User: What surface does this antibody Fv cover on its target, the eukaryotic cyclin-dependent kinases regulatory subunit?

Target: MSHKQIYYSDKYDDKEFEYRHVMLPKDIAKLVPKTHLMSESEWRNLGVQQSQGWVHYMIHEPEPHILLFRRPLPKKPKK

Starting Fv: VH: EVQLLESGGGLVQPGGSLRLSCAASGFSFDLYAMSWVRQAPGKGLEWVSAISGGDGKTYYADSVKGRFTISRDNSKNTLYLQMNSLRAEDTAVYYCAKPGLEDYYWGQGTLVTVSS VL: DIQMTQSPSSLSASVGDRVTITCRASQSIILLLNWYQQKPGKAPKLLIYAASKLQSGVPSRFSGSGSGTDFTLTISSLQPEDFATYYCQQLYDSYPLTFGQGTKVEIK

Folding the sequences together gives this model.
Amino acid sequence: MSHKQIYYSDKYDDKEFEYRHVMLPKDIAKLVPKTHLMSESEWRNLGVQQSQGWVHYMIHEPEPHILLFRRPLPKKPKK
Amino acid sequence: EVQLLESGGGLVQPGGSLRLSCAASGFSFDLYAMSWVRQAPGKGLEWVSAISGGDGKTYYADSVKGRFTISRDNSKNTLYLQMNSLRAEDTAVYYCAKPGLEDYYWGQGTLVTVSS
Amino acid sequence: DIQMTQSPSSLSASVGDRVTITCRASQSIILLLNWYQQKPGKAPKLLIYAASKLQSGVPSRFSGSGSGTDFTLTISSLQPEDFATYYCQQLYDSYPLTFGQGTKVEIK
Repeated sequence: MSHKQIYYSDKYDDKEFEYRHVMLPKDIAKLVPKTHLMSESEWRNLGVQQSQGWVHYMIHEPEPHILLFRRPLPKKPKK
Repeated sequence: EVQLLESGGGLVQPGGSLRLSCAASGFSFDLYAMSWVRQAPGKGLEWVSAISGGDGKTYYADSVKGRFTISRDNSKNTLYLQMNSLRAEDTAVYYCAKPGLEDYYWGQGTLVTVSS
Repeated sequence: DIQMTQSPSSLSASVGDRVTITCRASQSIILLLNWYQQKPGKAPKLLIYAASKLQSGVPSRFSGSGSGTDFTLTISSLQPEDFATYYCQQLYDSYPLTFGQGTKVEIK
């Protein structure tokens, strides 16, 4: 069951960005490029389903099957 | 259940060699990088070496580069550390580790003593 | 390499005290920091990942905070089983995945 499922972590944030990581099952993980960070269409083609604005921002070398995503936090509106 | 079981530690003279093994189970071994971390008696944790999943790229701390060789056998779910030209300062408990962003697993450790 | 500096190196505290341990990275590691507890003769145990996320089975008196370069582990009410050595470790990007030098928490 879990080896056939894409896992989505809870979100975590700092002052500027919210983050999450997404774990790919072994068969899908083999398709992850090692030479570049994926575009939205590329990671959607792998089956990752999440709202817009997420950027694949870093490759985590110890766990290359885990995709690291971030997107900007909304800025507070002016008064 | 993730399990990491080290073996191969012992007493060795300076200049000698030992090979450590770490038997792994409970996860897809070939997907993950594996690491060796050591701890000298009464001291802190020191990262020693790592080997990536997939392409098997290897990494070493400067203190061991050229003397230690990390390797893995994915068909046996086993991690190795070949330690050559051992020095007294290599005396430590050596831990096998499975790095991870949400989990980080450690073996029980195996003691290496380098003494005349 | 990213250097991780813990402070203090040791501290003495009583059961019930609030204990704070800090860890500073030599460059930004975003949120990619783990905290470990180690008791004598035992392997380290993961307490906190991603700077603030409690590992399963870790008591809620442990908490972590911080981002960028400055991180804090807090024990809100120290218990007898919490006397141990605590380590931070950065997991940013690539190797080495370096550790802080450790903070020994001793009974007063």

Advisor: It covers strand residues such as Tyr19 and His21, the loops around Tyr12 and from Met58 to His65, and Lys26 on a helix. Target residues carry no prefix, while H: and L: mark the heavy and light chains, each numbered sequentially. All structures and binding effects here are computed, not measured.

User: What happens with H:D55Y and L:L91I together?

Advisor: H:Asp55 only grazes Lys34, as L:Leu91 does His60. Predicted affinity falls, so the parent sequence, meaning the best so far, stays. The candidate has no reliable modelled pose, and neither edit can be singled out.

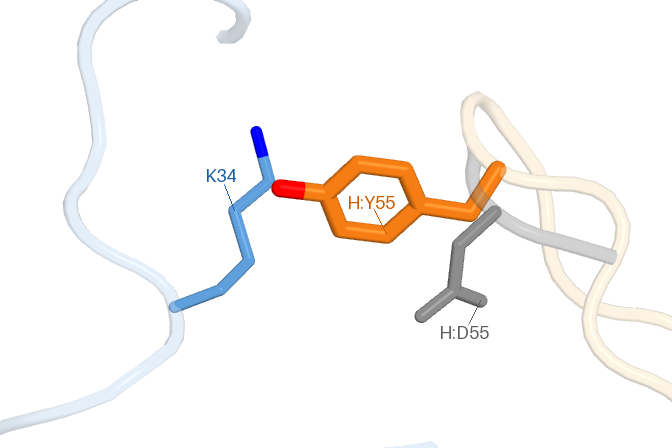
H:D55Y beside Lys34, with the old side chain gray, the new one orange and the target blue. Dashes in these pictures mark polar contacts in a single prediction; the text goes by what most predictions agree on, which may be fewer bonds.

User: And H:Y32F?

Advisor: H:Tyr32, in CDR-H1, rests against Glu63 and His65 and hydrogen bonds to the latter. The edit is predicted to be neutral and is not kept. The hydroxyl may be dispensable, though no trustworthy structure confirms this.

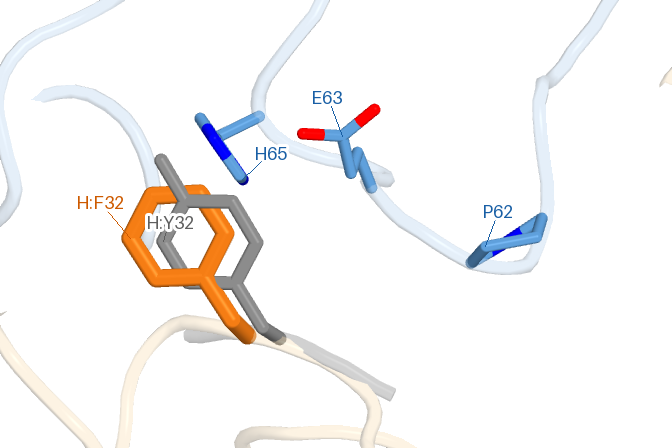
H:Y32F with Pro62, Glu63 and His65.

User: What about H:L101I in CDR-H3?

Advisor: H:Leu101 lies against His21, His60 and Leu68, with a backbone hydrogen bond to Glu63. The candidate ranks about level, leaving the parent sequence in place. Its pose is uncertain, but a similarly sized hydrophobic residue seems tolerated.

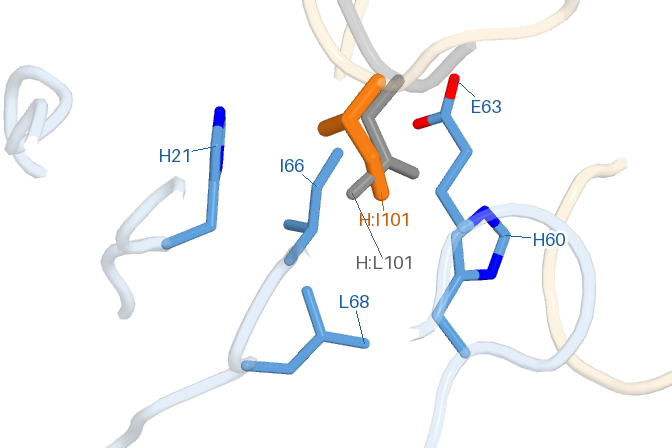
H:L101I among His21, His60, Glu63, Ile66 and Leu68.

User: How does L:A50L fare?

Advisor: L:Ala50, in CDR-L2, makes no lasting contact with the target. Predicted affinity rises, and the edit is carried forward. Leucine reaches Tyr12, probably burying ring surface that alanine is too short to cover.

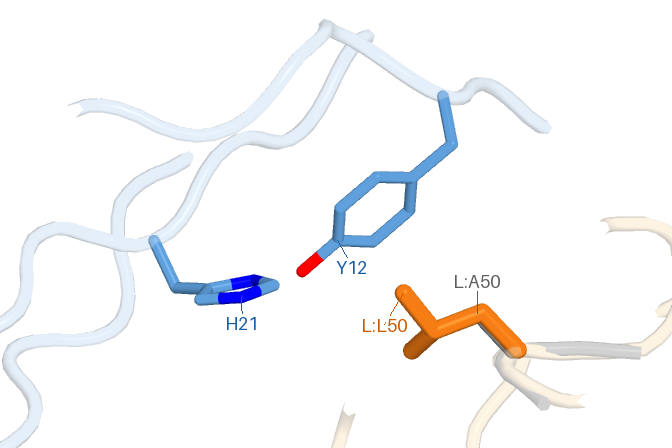
L:A50L near Tyr12 and His21.

User: What does H:L31Y do?

Advisor: H:Leu31, in CDR-H1, sits against Lys26 and His65. Predicted affinity increases greatly, making this the parent sequence. Tyrosine keeps both contacts and hydrogen bonds to the Leu24 backbone, so a ring with a polar tip plausibly suits this site. Elsewhere, H:Asp55 gains a salt bridge with Lys34 and L:Tyr92 a backbone hydrogen bond to His60, while H:Ala33 leaves Pro62 and H:Tyr32 leaves Glu63.

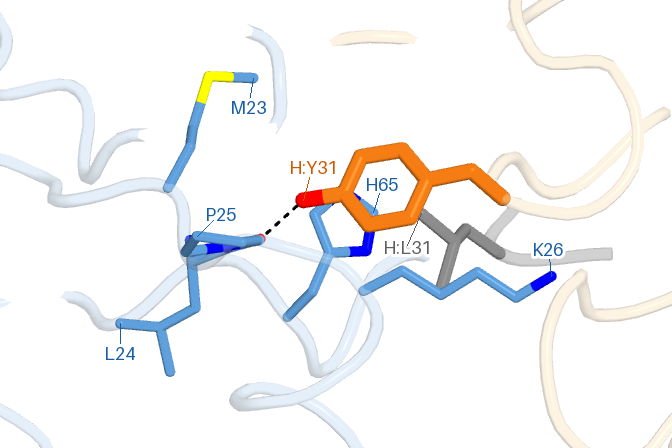
H:L31Y with Met23, Leu24, Pro25, Lys26 and His65.

User: And H:Y31F combined with L:L31G?

Advisor: H:Tyr31 has the contacts just described, and L:Leu31, in CDR-L1, covers Tyr12, Asp13 and Tyr19. The pair ranks worse and is dropped. Phenylalanine touches Lys26, Ala29 and His65 but lacks the Leu24 bond, while glycine has no steady contact. Either loss could be responsible.

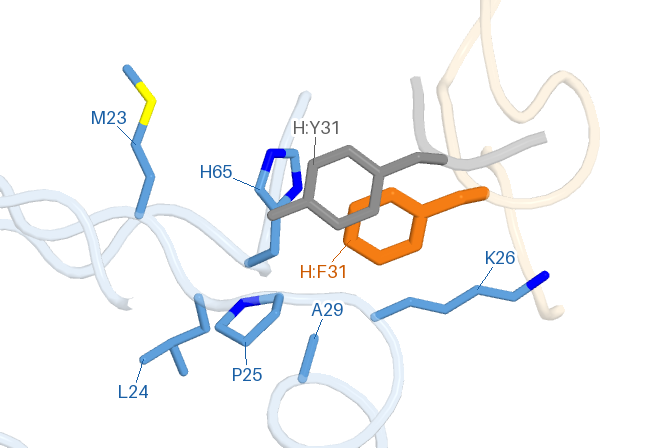
H:Y31F with Met23, Leu24, Pro25, Lys26, Ala29 and His65.

User: What comes of L:L32Y?

Advisor: L:Leu32, in CDR-L1, just brushes Met58. The edit is predicted to be strongly deleterious and is discarded. Tyrosine presses against Met58 and hydrogen bonds to Tyr57, so the contacts do not explain the result. Fitting the larger ring may carry a cost.

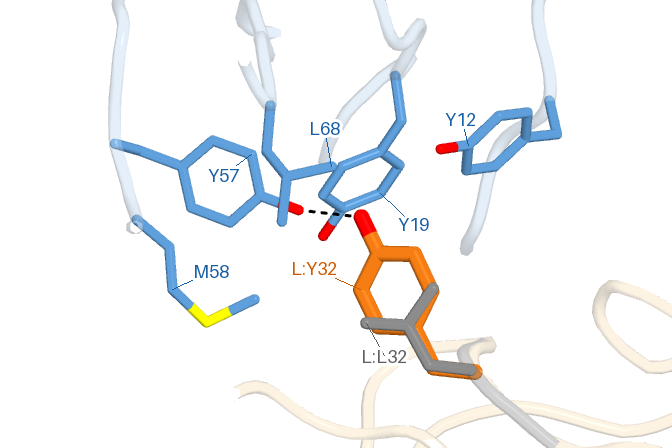
L:L32Y amid Tyr12, Tyr19, Tyr57, Met58 and Leu68.

User: How about L:Y92F?

Advisor: L:Tyr92, in CDR-L3, leans on Met58 and makes a backbone hydrogen bond to His60. This candidate ranks better and becomes the parent sequence. Phenylalanine retains both interactions, while L:Ser94 eases away from Glu61. No new contact accounts for the gain; perhaps the tyrosine hydroxyl is poorly accommodated.

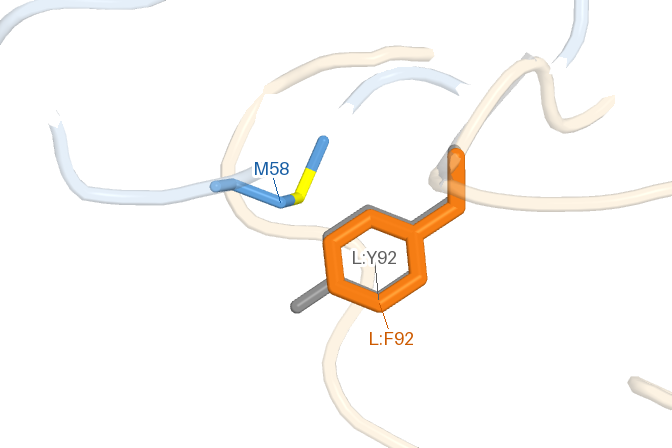
L:Y92F beside Met58.

User: What is predicted for L:S94T?

Advisor: L:Ser94, in the same loop, lightly touches Glu61 and Pro62. Predicted affinity holds roughly steady, so serine stays. Threonine contacts and hydrogen bonds to Glu61, and Met58 trades contact with L:Asp93 for L:Leu32. The new bond may merely replace one with water.

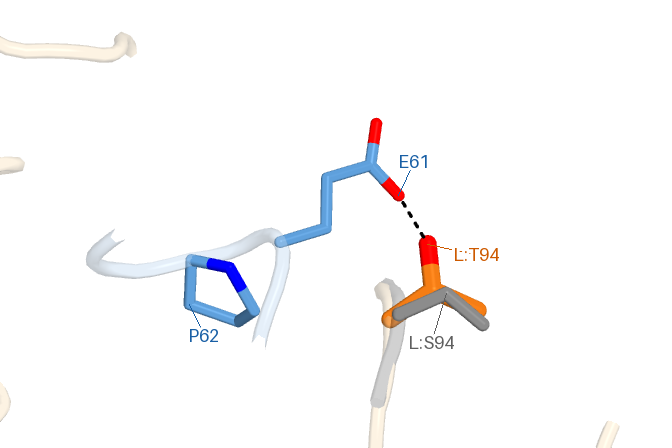
L:S94T with Glu61 and Pro62.

User: And L:F92S?

Advisor: L:Phe92 has the Met58 contact and the backbone bond to His60. The candidate ranks about the same, and phenylalanine remains. Serine keeps the bond without the packing, suggesting that the ring is optional, although shifts elsewhere, including H:Tyr31 settling onto Met23 and Leu24, could compensate.

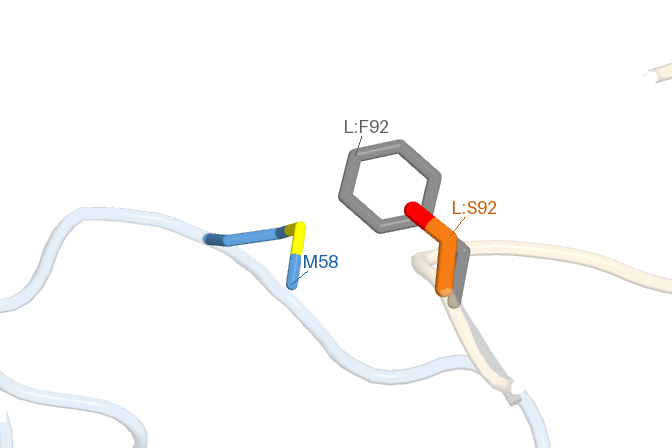
L:F92S beside Met58.

User: What about H:P99G with L:D93G?

Advisor: H:Pro99, in CDR-H3, scarcely reaches Glu63. L:Asp93, in CDR-L3, touches Met58 and bonds backbone to backbone with Glu61. Together the edits are expected to help, and both join the parent sequence. H:Gly99 still only grazes Glu63, and L:Gly93 keeps the bond but loses Met58. H:Ser28 gains a hydrogen bond to Lys26, while H:Tyr31 shifts from Lys26 onto Met23 and Leu24. Glycine may let the loops settle differently, but neither edit can be credited alone.

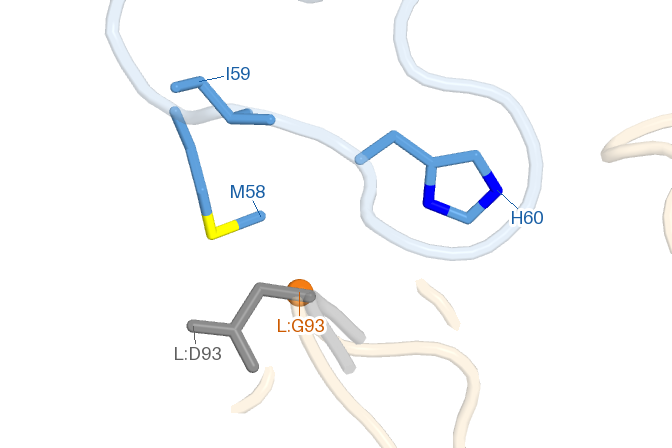
L:D93G with Met58, Ile59 and His60.

User: How do H:Y31I and H:D55G do together?

Advisor: H:Tyr31 now contacts His3, Met23, Leu24, His65 and Ile66, with hydrogen bonds to Leu24 and His65. H:Asp55, in CDR-H2, skims Lys34. Predicted affinity falls sharply, and neither edit is kept. Isoleucine touches only Lys26 and His65, without those bonds, and glycine makes no stable contact. Losing tyrosine is the likelier cause, though the pairing leaves that unproven.

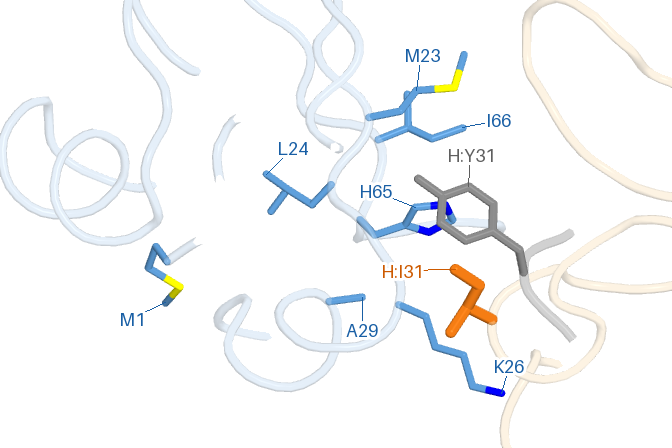
H:Y31I with Met1, Met23, Leu24, Lys26, Ala29, His65 and Ile66.

User: What does H:G99K do?

Advisor: H:Gly99 has only marginal contact with Glu63. The candidate ranks far worse, so glycine stays. Lysine forms a salt bridge with Glu63, hydrogen bonds to His60 and lies against Pro62, but H:Gly100 loses its backbone bond to Glu63. Burying a long, charged side chain and disturbing the loop probably cost more than these contacts return.

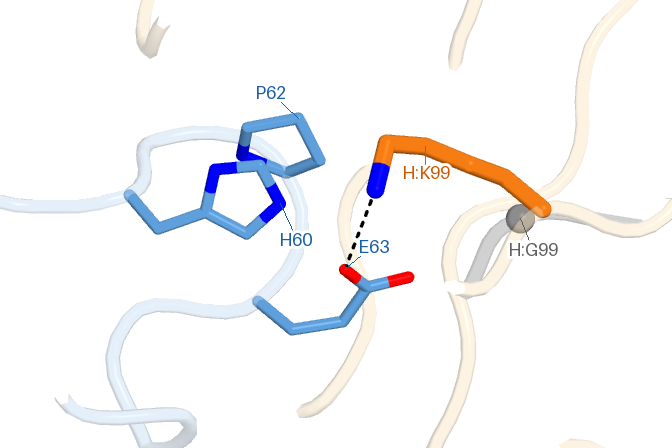
H:G99K with His60, Pro62 and Glu63.

User: And H:Y32L plus H:L101S?

Advisor: In this parent sequence, H:Tyr32 rests on Met1 and Met23, and H:Leu101 on His21 and His60. The pair is expected to hurt badly and is set aside. No dependable pose emerges. Both side chains shrink, so lost packing is plausible, but their effects cannot be separated.

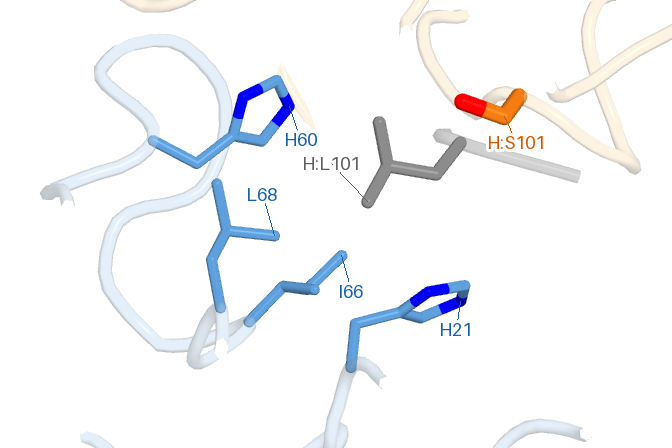
H:L101S laid onto the parent sequence's pose, with His21, His60, Ile66 and Leu68.

User: What happens with H:S28T?

Advisor: H:Ser28, in CDR-H1, touches His3 and hydrogen bonds to Lys26. Predicted affinity is essentially unchanged, and the edit is not adopted. Threonine keeps the His3 contact and bonds to the Met1 backbone instead, apparently an even exchange.

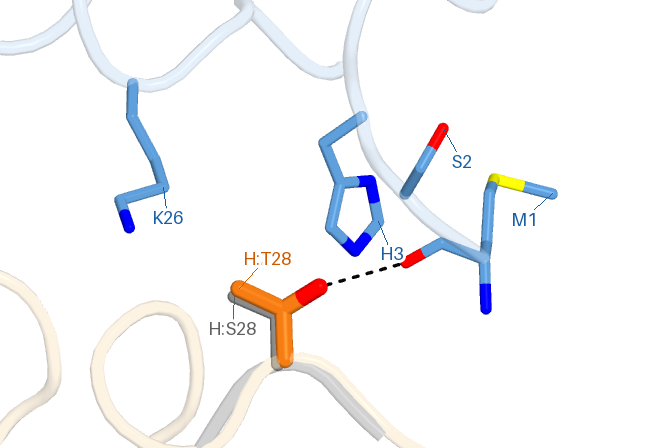
H:S28T with Met1, Ser2, His3 and Lys26.

User: Which design ranks best overall?

Advisor: The one carrying H:L31Y, H:P99G, L:A50L, L:Y92F and L:D93G. Its predicted affinity is far above that of the start, and its interface is modelled with confidence.

Final Fv: VH: EVQLLESGGGLVQPGGSLRLSCAASGFSFDYYAMSWVRQAPGKGLEWVSAISGGDGKTYYADSVKGRFTISRDNSKNTLYLQMNSLRAEDTAVYYCAKGGLEDYYWGQGTLVTVSS VL: DIQMTQSPSSLSASVGDRVTITCRASQSIILLLNWYQQKPGKAPKLLIYLASKLQSGVPSRFSGSGSGTDFTLTISSLQPEDFATYYCQQLFGSYPLTFGQGTKVEIK

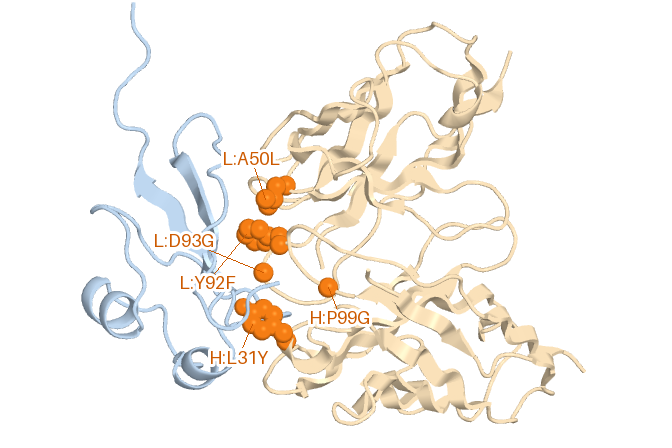
The whole final complex, with the target pale blue, the binder pale orange and the side chains that differ from the start as orange spheres.

User: So what does this target want from a binder?

Advisor: The predictions favor tyrosine at H:31, packed among Met23, His65 and Ile66 and bonded to the Leu24 backbone. They also favor hydrophobic cover for Tyr12 from L:Leu50, and probably from L:Leu31. At H:101, by His21 and His60, leucine and isoleucine rank alike.

The stretch from His60 to Glu63 is held largely through backbone hydrogen bonds. Beside it, glycines at H:99 and L:93 are favored as a pair, and L:92 does better with phenylalanine than tyrosine, while serine matches phenylalanine. H:Asp30 pairs with Lys26, H:Glu102 bonds to Tyr7 and His21, and L:Lys53 bonds to the Lys11 backbone, although no edit tests these.

The predictions argue against lysine at H:99 and tyrosine at L:32, despite the contacts they add, and against combinations that replace H:Tyr31 or shrink both H:Tyr32 and H:Leu101.